# Designing a nanobody against a DUF2958 protein

The target is a DUF2958 domain-containing protein from Coriobacteriia.

Target sequence: MPSGPMDEGSEEMQKLVTKAIEGKAPALYETDIEGRDPFEAVAVAHYFSVFNGWDWYMTEYDPASRMAYGFVNGLEGEFGYFSIAEFEQANKAAGFELIERDAYWRPRRLSDIDRIG

Starting nanobody, numbered sequentially: QVQLQESGGGLVQAGDSLRLSCAASGRTDDIQLMGWFRQAPGKEREFVAGIILSDGITHYADFVKGRFTISRDNVKNTVYLQMNSLKPEDTAVYYCAALEISTRRRYVRLKFYWGQGTQVTVSS

Modelled complex:
Amino acid sequence: MPSGPMDEGSEEMQKLVTKAIEGKAPALYETDIEGRDPFEAVAVAHYFSVFNGWDWYMTEYDPASRMAYGFVNGLEGEFGYFSIAEFEQANKAAGFELIERDAYWRPRRLSDIDRIG
Amino acid sequence: QVQLQESGGGLVQAGDSLRLSCAASGRTDDIQLMGWFRQAPGKEREFVAGIILSDGITHYADFVKGRFTISRDNVKNTVYLQMNSLKPEDTAVYYCAALEISTRRRYVRLKFYWGQGTQVTVSS
């Protein structure tokens, strides 16, 4: 697993949602377009854990609730909601980034991600 | 609601082996992974090894290089870390971790539980 920019100072945790991501991410429910394959939704952010190899692909985000929606590639692949606040709380409890934001991610459709079956 | 109890740490010489155990108790139904982290004095806690409880797939940090093996006993809710060819740089407190992942009405809940740690000291 690549080590992102989190190698700088232990007191400065990586931001999991940047201003760029907030500006790109559709609001919750905006990618639920009647008749469209849900895998055509654009993943605007990618998160992963070095602990277990799981991936979270954000297709929607609500800054007020800090809730994300997208595709979760863990034990099984499935669409679901995940809390950025919970990710931050887990990282704080561990003392390092158990959940990392992929700093090299470029937005792309879920259907274009090789790791998604 | 999940408690983790490590055991098996101690003082050994370089080249020796040790086996760590971690027993999970409490409400373990949604524990999806168990694993090990370590923390040396003045350093950040780092991932060592993990195992997915449903299928036994394992993950190891690069520094392990085949020296450590994680295994499980799902009946006892226990994981083991077999540490071979120990080096002084393996000296650390080893923490068991358990990851709860659950989905309720399409909402993912992710929560880590941590043990108290067990000291491993490898003298040269």

All structures and binding effects here are computed predictions that experiments would have to confirm.

## CDR3 across the target's strands and helix

R109->K/L110->R was predicted to weaken binding greatly. The binder's R109 had only grazed target E86, but L110 lay against target W56 and hydrogen-bonded to E86 through its backbone. The variant could not be placed reliably, perhaps because a charge suits that hydrophobic site poorly.

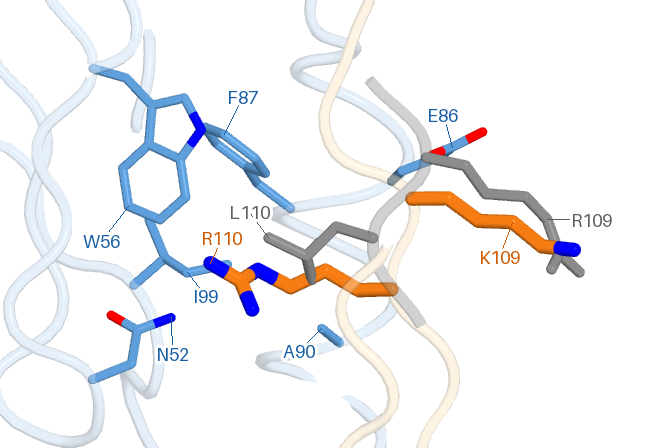
R109->K/L110->R near target W56 and E86, with old side chains gray, new ones orange and target residues blue. In every panel, a dashed line is a polar contact in that particular model; a bond that most other predictions lack is treated as absent in the text.

A97->S/L99->S underperformed in silico. The binder's A97 had no consistent partner, while L99 touched target W54. Serine offers little surface to an aromatic ring, though an uncertain pose left that explanation untested.

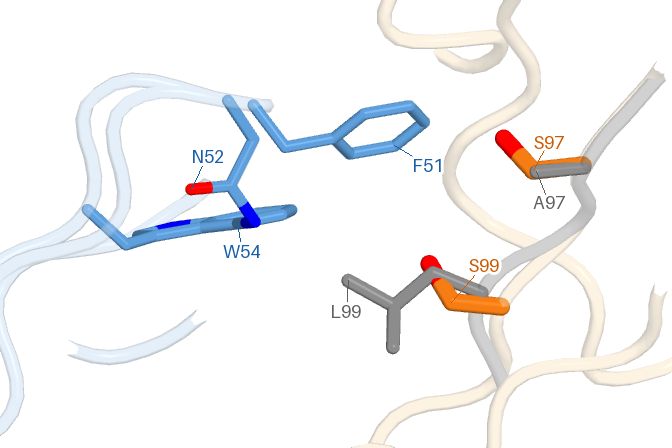
A97->S/L99->S, overlaid on the earlier pose, near target F51, N52 and W54.

With Y107->S/V108->K, predicted affinity was much lower. The binder's Y107 had covered target M67 and Y81, and V108 had touched target V72 while pairing backbones with Y81. No dependable pose emerged, plausibly because both nonpolar surfaces were disrupted together.

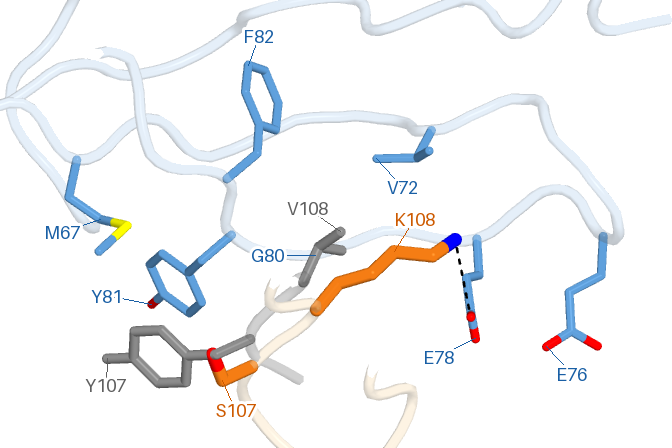
Y107->S/V108->K near target M67, V72 and Y81.

L110->F/F112->H was expected to give a weaker binder. It replaced the leucine beside target W56 with a rigid ring, and the phenylalanine on target A90 and L98 with a more polar one. The pose was again uncertain, and the starting nanobody remained the working design.

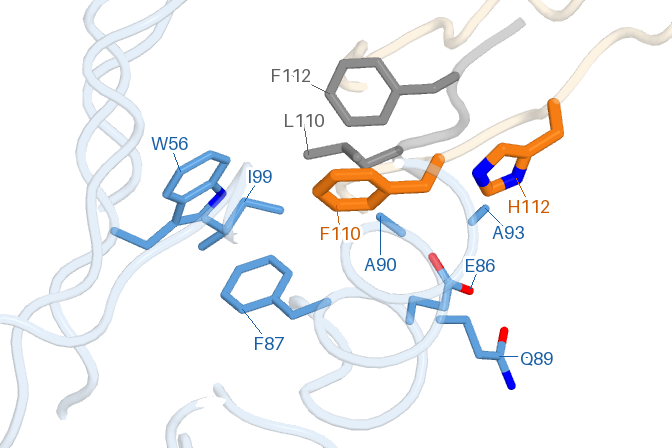
L110->F/F112->H near target W56, F87 and A90.

## CDR2 and the hydrophobic patches

H59->F was predicted to strengthen binding greatly. Histidine had rested on target N52, whereas phenylalanine met target F51 and F96. The nanobody shifted: its Q32 left target L75 to hydrogen-bond with N52, and its I52 reached F51, while its F37 and F47 lost contacts. Both the aromatic packing and the new placement may have helped. This became the working design.

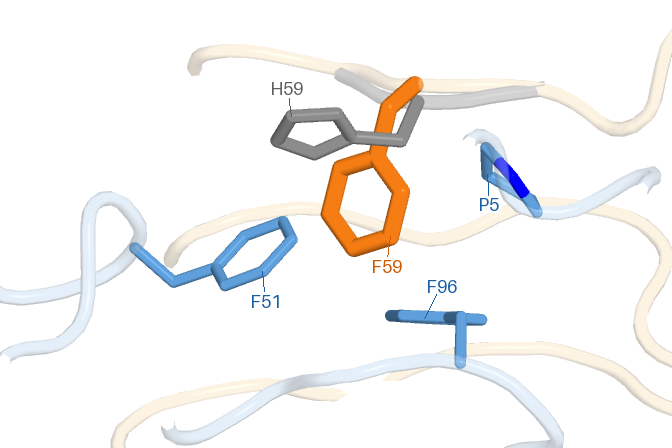
H59->F near target F51 and F96, with the old binder overlaid on the new pose.

L99->P/F112->Y was predicted to destabilize the complex severely. In the working design, both binder residues touched target L98, and F112 also covered the target helix at A90, A93 and A94. No reliable pose was found. Proline could distort the backbone, and a hydroxyl could sit badly on this nonpolar patch.

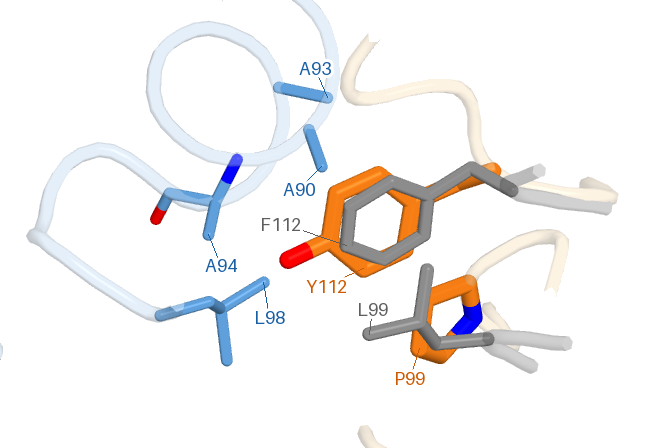
L99->P/F112->Y, overlaid on the earlier pose, near target A90, A93, A94 and L98.

## CDR3 along target Y81

V108->L underperformed by a wide margin in silico. Leucine retained the contact with target V72 and the backbone pairing with Y81, but lost F82. The pose moved, breaking the bond from binder Q32 to target N52. Leucine's shape, more than its hydrophobicity, may have been the problem.

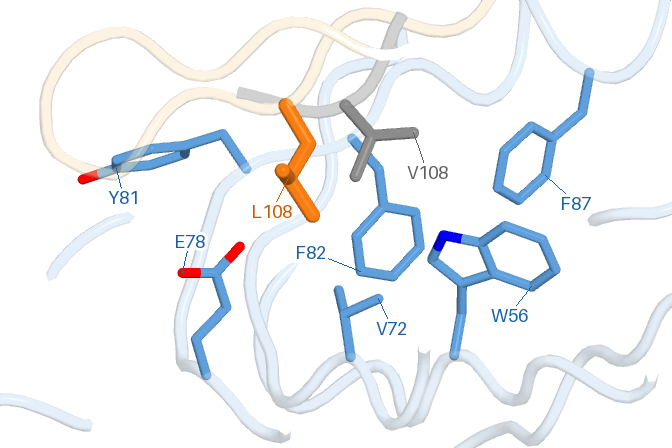
V108->L near target V72, Y81 and F82.

For Y107->R/V108->F, predicted affinity was higher. Arginine traded tyrosine's contact with target Y81 for packing on M67 and a salt bridge to E86. Phenylalanine kept the backbone pairing and spread over target W54, V72, E78 and G80, where a flat ring probably fits well. Binder R106 also regained a hydrogen bond to target Y69, although F59 left target F96. Both substitutions entered the working design.

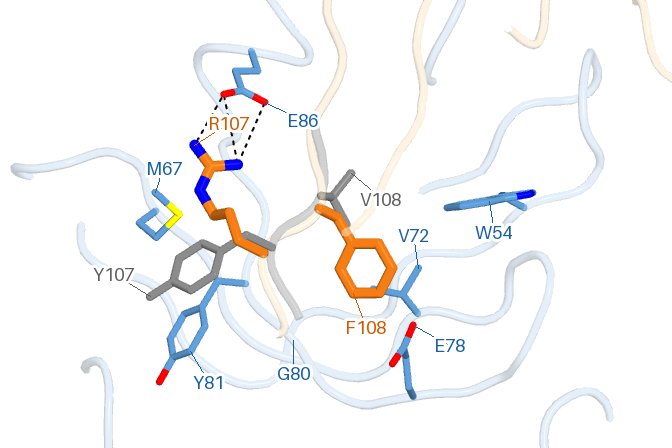
Y107->R/V108->F near target W54, M67, V72 and E86.

I52->V/R107->K was predicted to weaken binding. Valine still touched target F51, but lysine only brushed target M67 and Y81 and made no salt bridge to E86. Binder Q32 also lost its hydrogen bond. Positive charge alone may not replace arginine's reach, though the valine could share the blame.

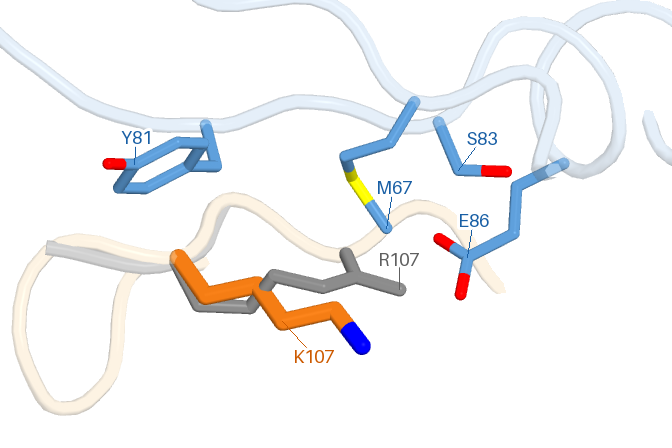
R107->K near target M67, Y81 and E86.

F108->Y/F112->Y was expected to make a much weaker binder. Y108 gained a hydrogen bond to target E78 but left G80, while Y112 moved off target A93 and A94 toward F51. The pose shifted, suggesting that at least one added hydroxyl was hard to accommodate.

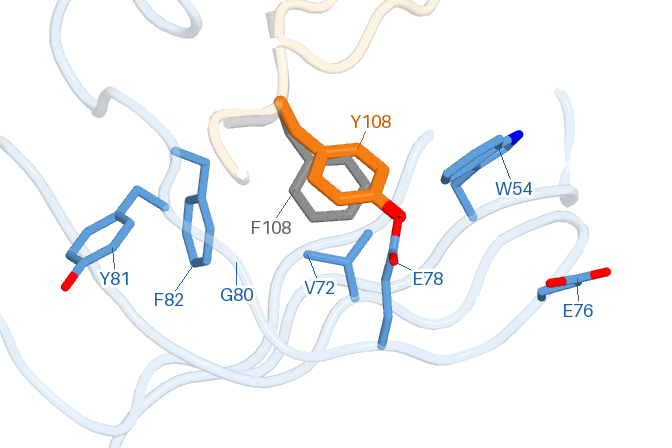
F108->Y near target W54, V72, E78 and G80.

F59->H/R106->G lowered predicted affinity sharply. Histidine lost phenylalanine's contact with target F51. Glycine preserved the backbone bond to target Y81, but the hydrogen bond to Y69 vanished and the nanobody shifted. Glycine may also have made the loop too flexible.

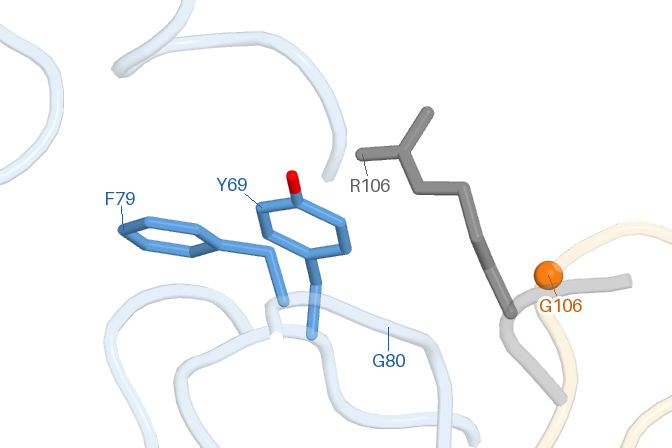
R106->G near target Y69, F79 and G80.

L33->F/F108->V fell far short of the working design in silico. Binder position 33 touched target F51 either way, while valine gave up target W54, E78 and G80. That lost coverage is a likely cause, although the substitutions were not separated.

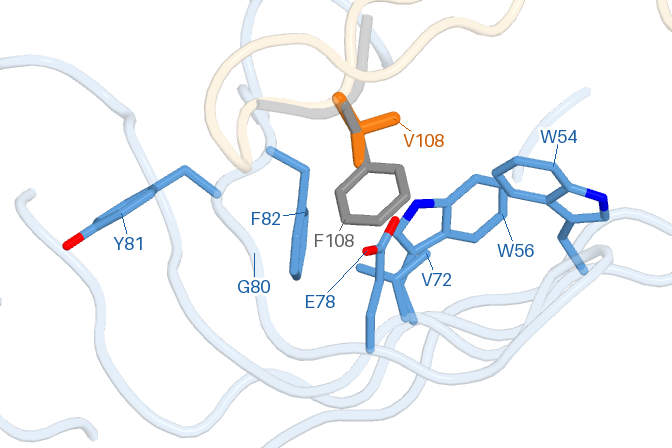
F108->V near target W54, V72, E78 and G80.

## The edges of the CDR3 contact

R109->H was predicted to destabilize the complex strongly. Histidine hydrogen-bonded to target E86, which arginine had scarcely reached, while binder Q32 lost its bond to target N52. The local contacts do not explain the result, though removing a positive charge near glutamate might.

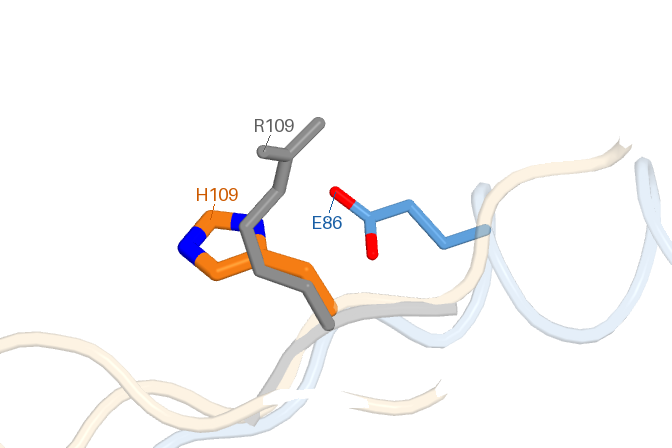
R109->H beside target E86.

With I101->G/F112->L, a far weaker binder was expected. Glycine all but abandoned target W54, and leucine held target A93 and A94 but not A90 or L98. Binder F108 also slid from target E78 and G80 toward W56. The smaller side chains probably left hydrophobic surface uncovered.

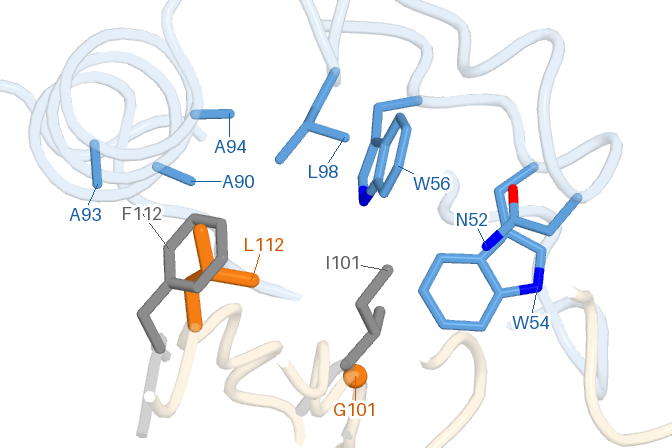
I101->G/F112->L near target W54, A90 and L98.

I101->L/R109->K underperformed badly in silico. Leucine still lay on target W54, and lysine skimmed target E86 as arginine had. Binder R106 lost its hydrogen bond to target Y69, but the contacts otherwise offered little explanation for so large a drop.

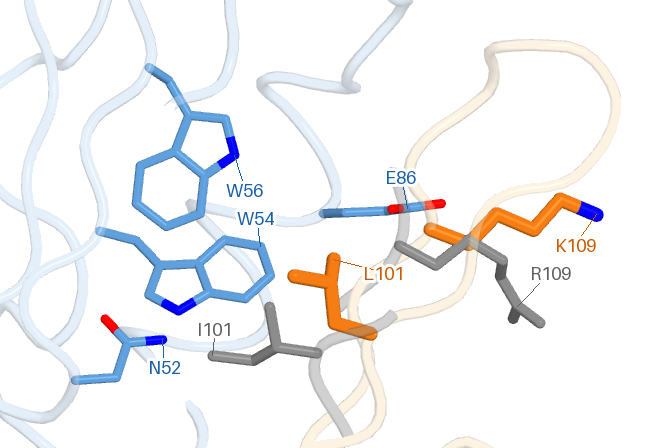
I101->L/R109->K near target W54 and E86.

R107->Y was predicted to weaken binding substantially. Tyrosine covered target M67 and Y81, but replaced the salt bridge to E86 with a hydrogen bond. Binder Q32 and I52 also lost their contacts with target N52 and F51, respectively. This lone reversion showed that arginine was favored alongside F108, plausibly for its combination of charge and reach.

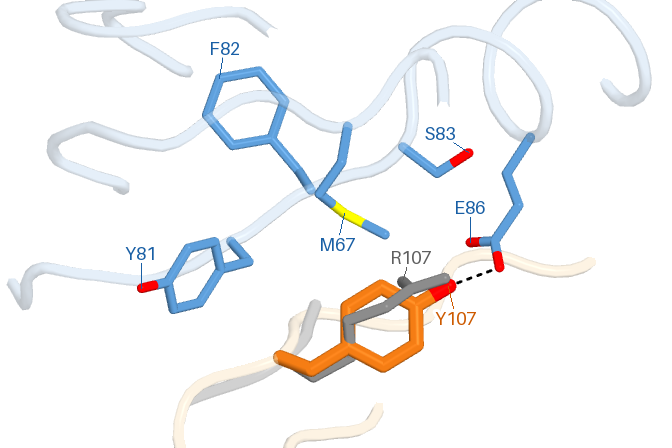
R107->Y near target M67, Y81 and E86.

## The target's F51 loop and E78

L33->Y/F112->Y gave much lower predicted affinity. Y33 extended from target F51 to N52, W54 and L75, hydrogen-bonding to W54. However, Y112 again left target A93 and A94 for F51, the pose shifted, and binder Q32 lost its hydrogen bond. The recurring displacement suggests that tyrosine fits poorly at 112.

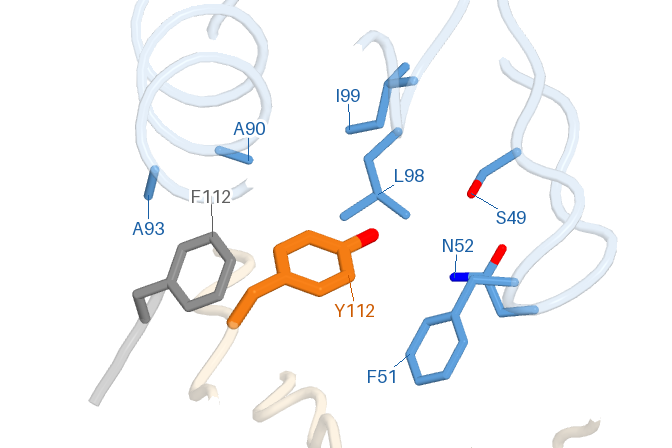
F112->Y near target F51, A90, A93 and L98.

F59->N/T103->K outperformed the working design in silico, and both substitutions were kept. Asparagine gave up target F51 and only grazed V50, while binder F47 took up F51 and F37 reached target F96. Lysine packed against target E78, which threonine had hardly contacted, and formed a salt bridge. That pairing may explain the gain, but neither substitution was tested alone. Evidently position 59 did not need a ring in this setting.

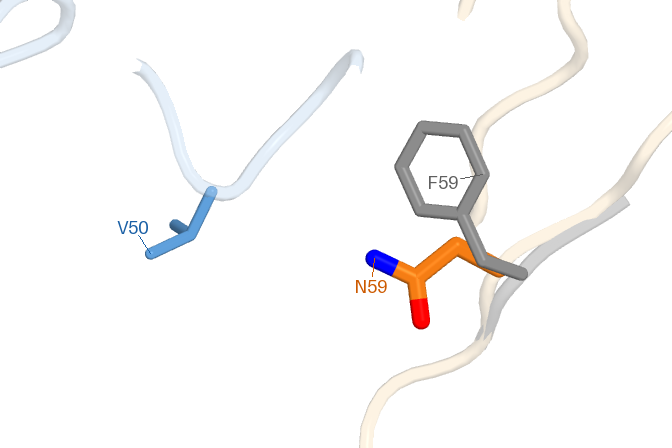
F59->N near target V50, with the old binder overlaid on the new pose.

## The assembled interface

The best design carried H59->N/T103->K/Y107->R/V108->F relative to the start. It was expected to be a much stronger binder, and its interface was modelled with confidence.

Final nanobody: QVQLQESGGGLVQAGDSLRLSCAASGRTDDIQLMGWFRQAPGKEREFVAGIILSDGITNYADFVKGRFTISRDNVKNTVYLQMNSLKPEDTAVYYCAALEISKRRRRFRLKFYWGQGTQVTVSS

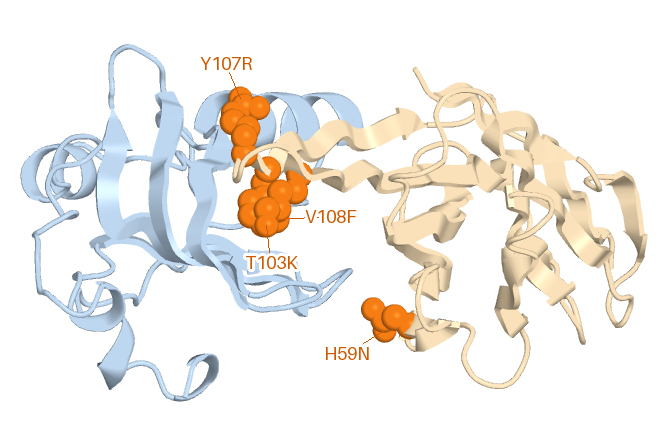
The final complex, with the target pale blue, the binder pale orange and the substituted side chains as orange spheres.

The predictions favor a CDR3 that pairs its backbone with target Y81 through binder positions 106 and 108, with phenylalanine at 108 covering target W54 and V72. Around this core they favor long, positive side chains: binder K103 at target E78, R107 and R109 at target E86, and R106 hydrogen-bonding to target Y69.

The remaining anchors are mostly hydrophobic. Binder I101 meets target W54, L110 meets W56, F87 and I99, and F112 covers the target's helical alanines and L98. Binder L33, F37 and F47 shield target F51 and F96, while binder Q32 supplies a polar link to target N52.

The predictions argue against leucine at 108, tyrosine at 107 beside F108, and histidine at 109. On the less direct evidence of paired substitutions, they also discourage tyrosine at 112, lysine for the CDR3 arginines, and shrinking or charging the hydrophobic anchors. An added hydrogen bond is no guarantee of higher predicted affinity, especially when existing contacts are displaced.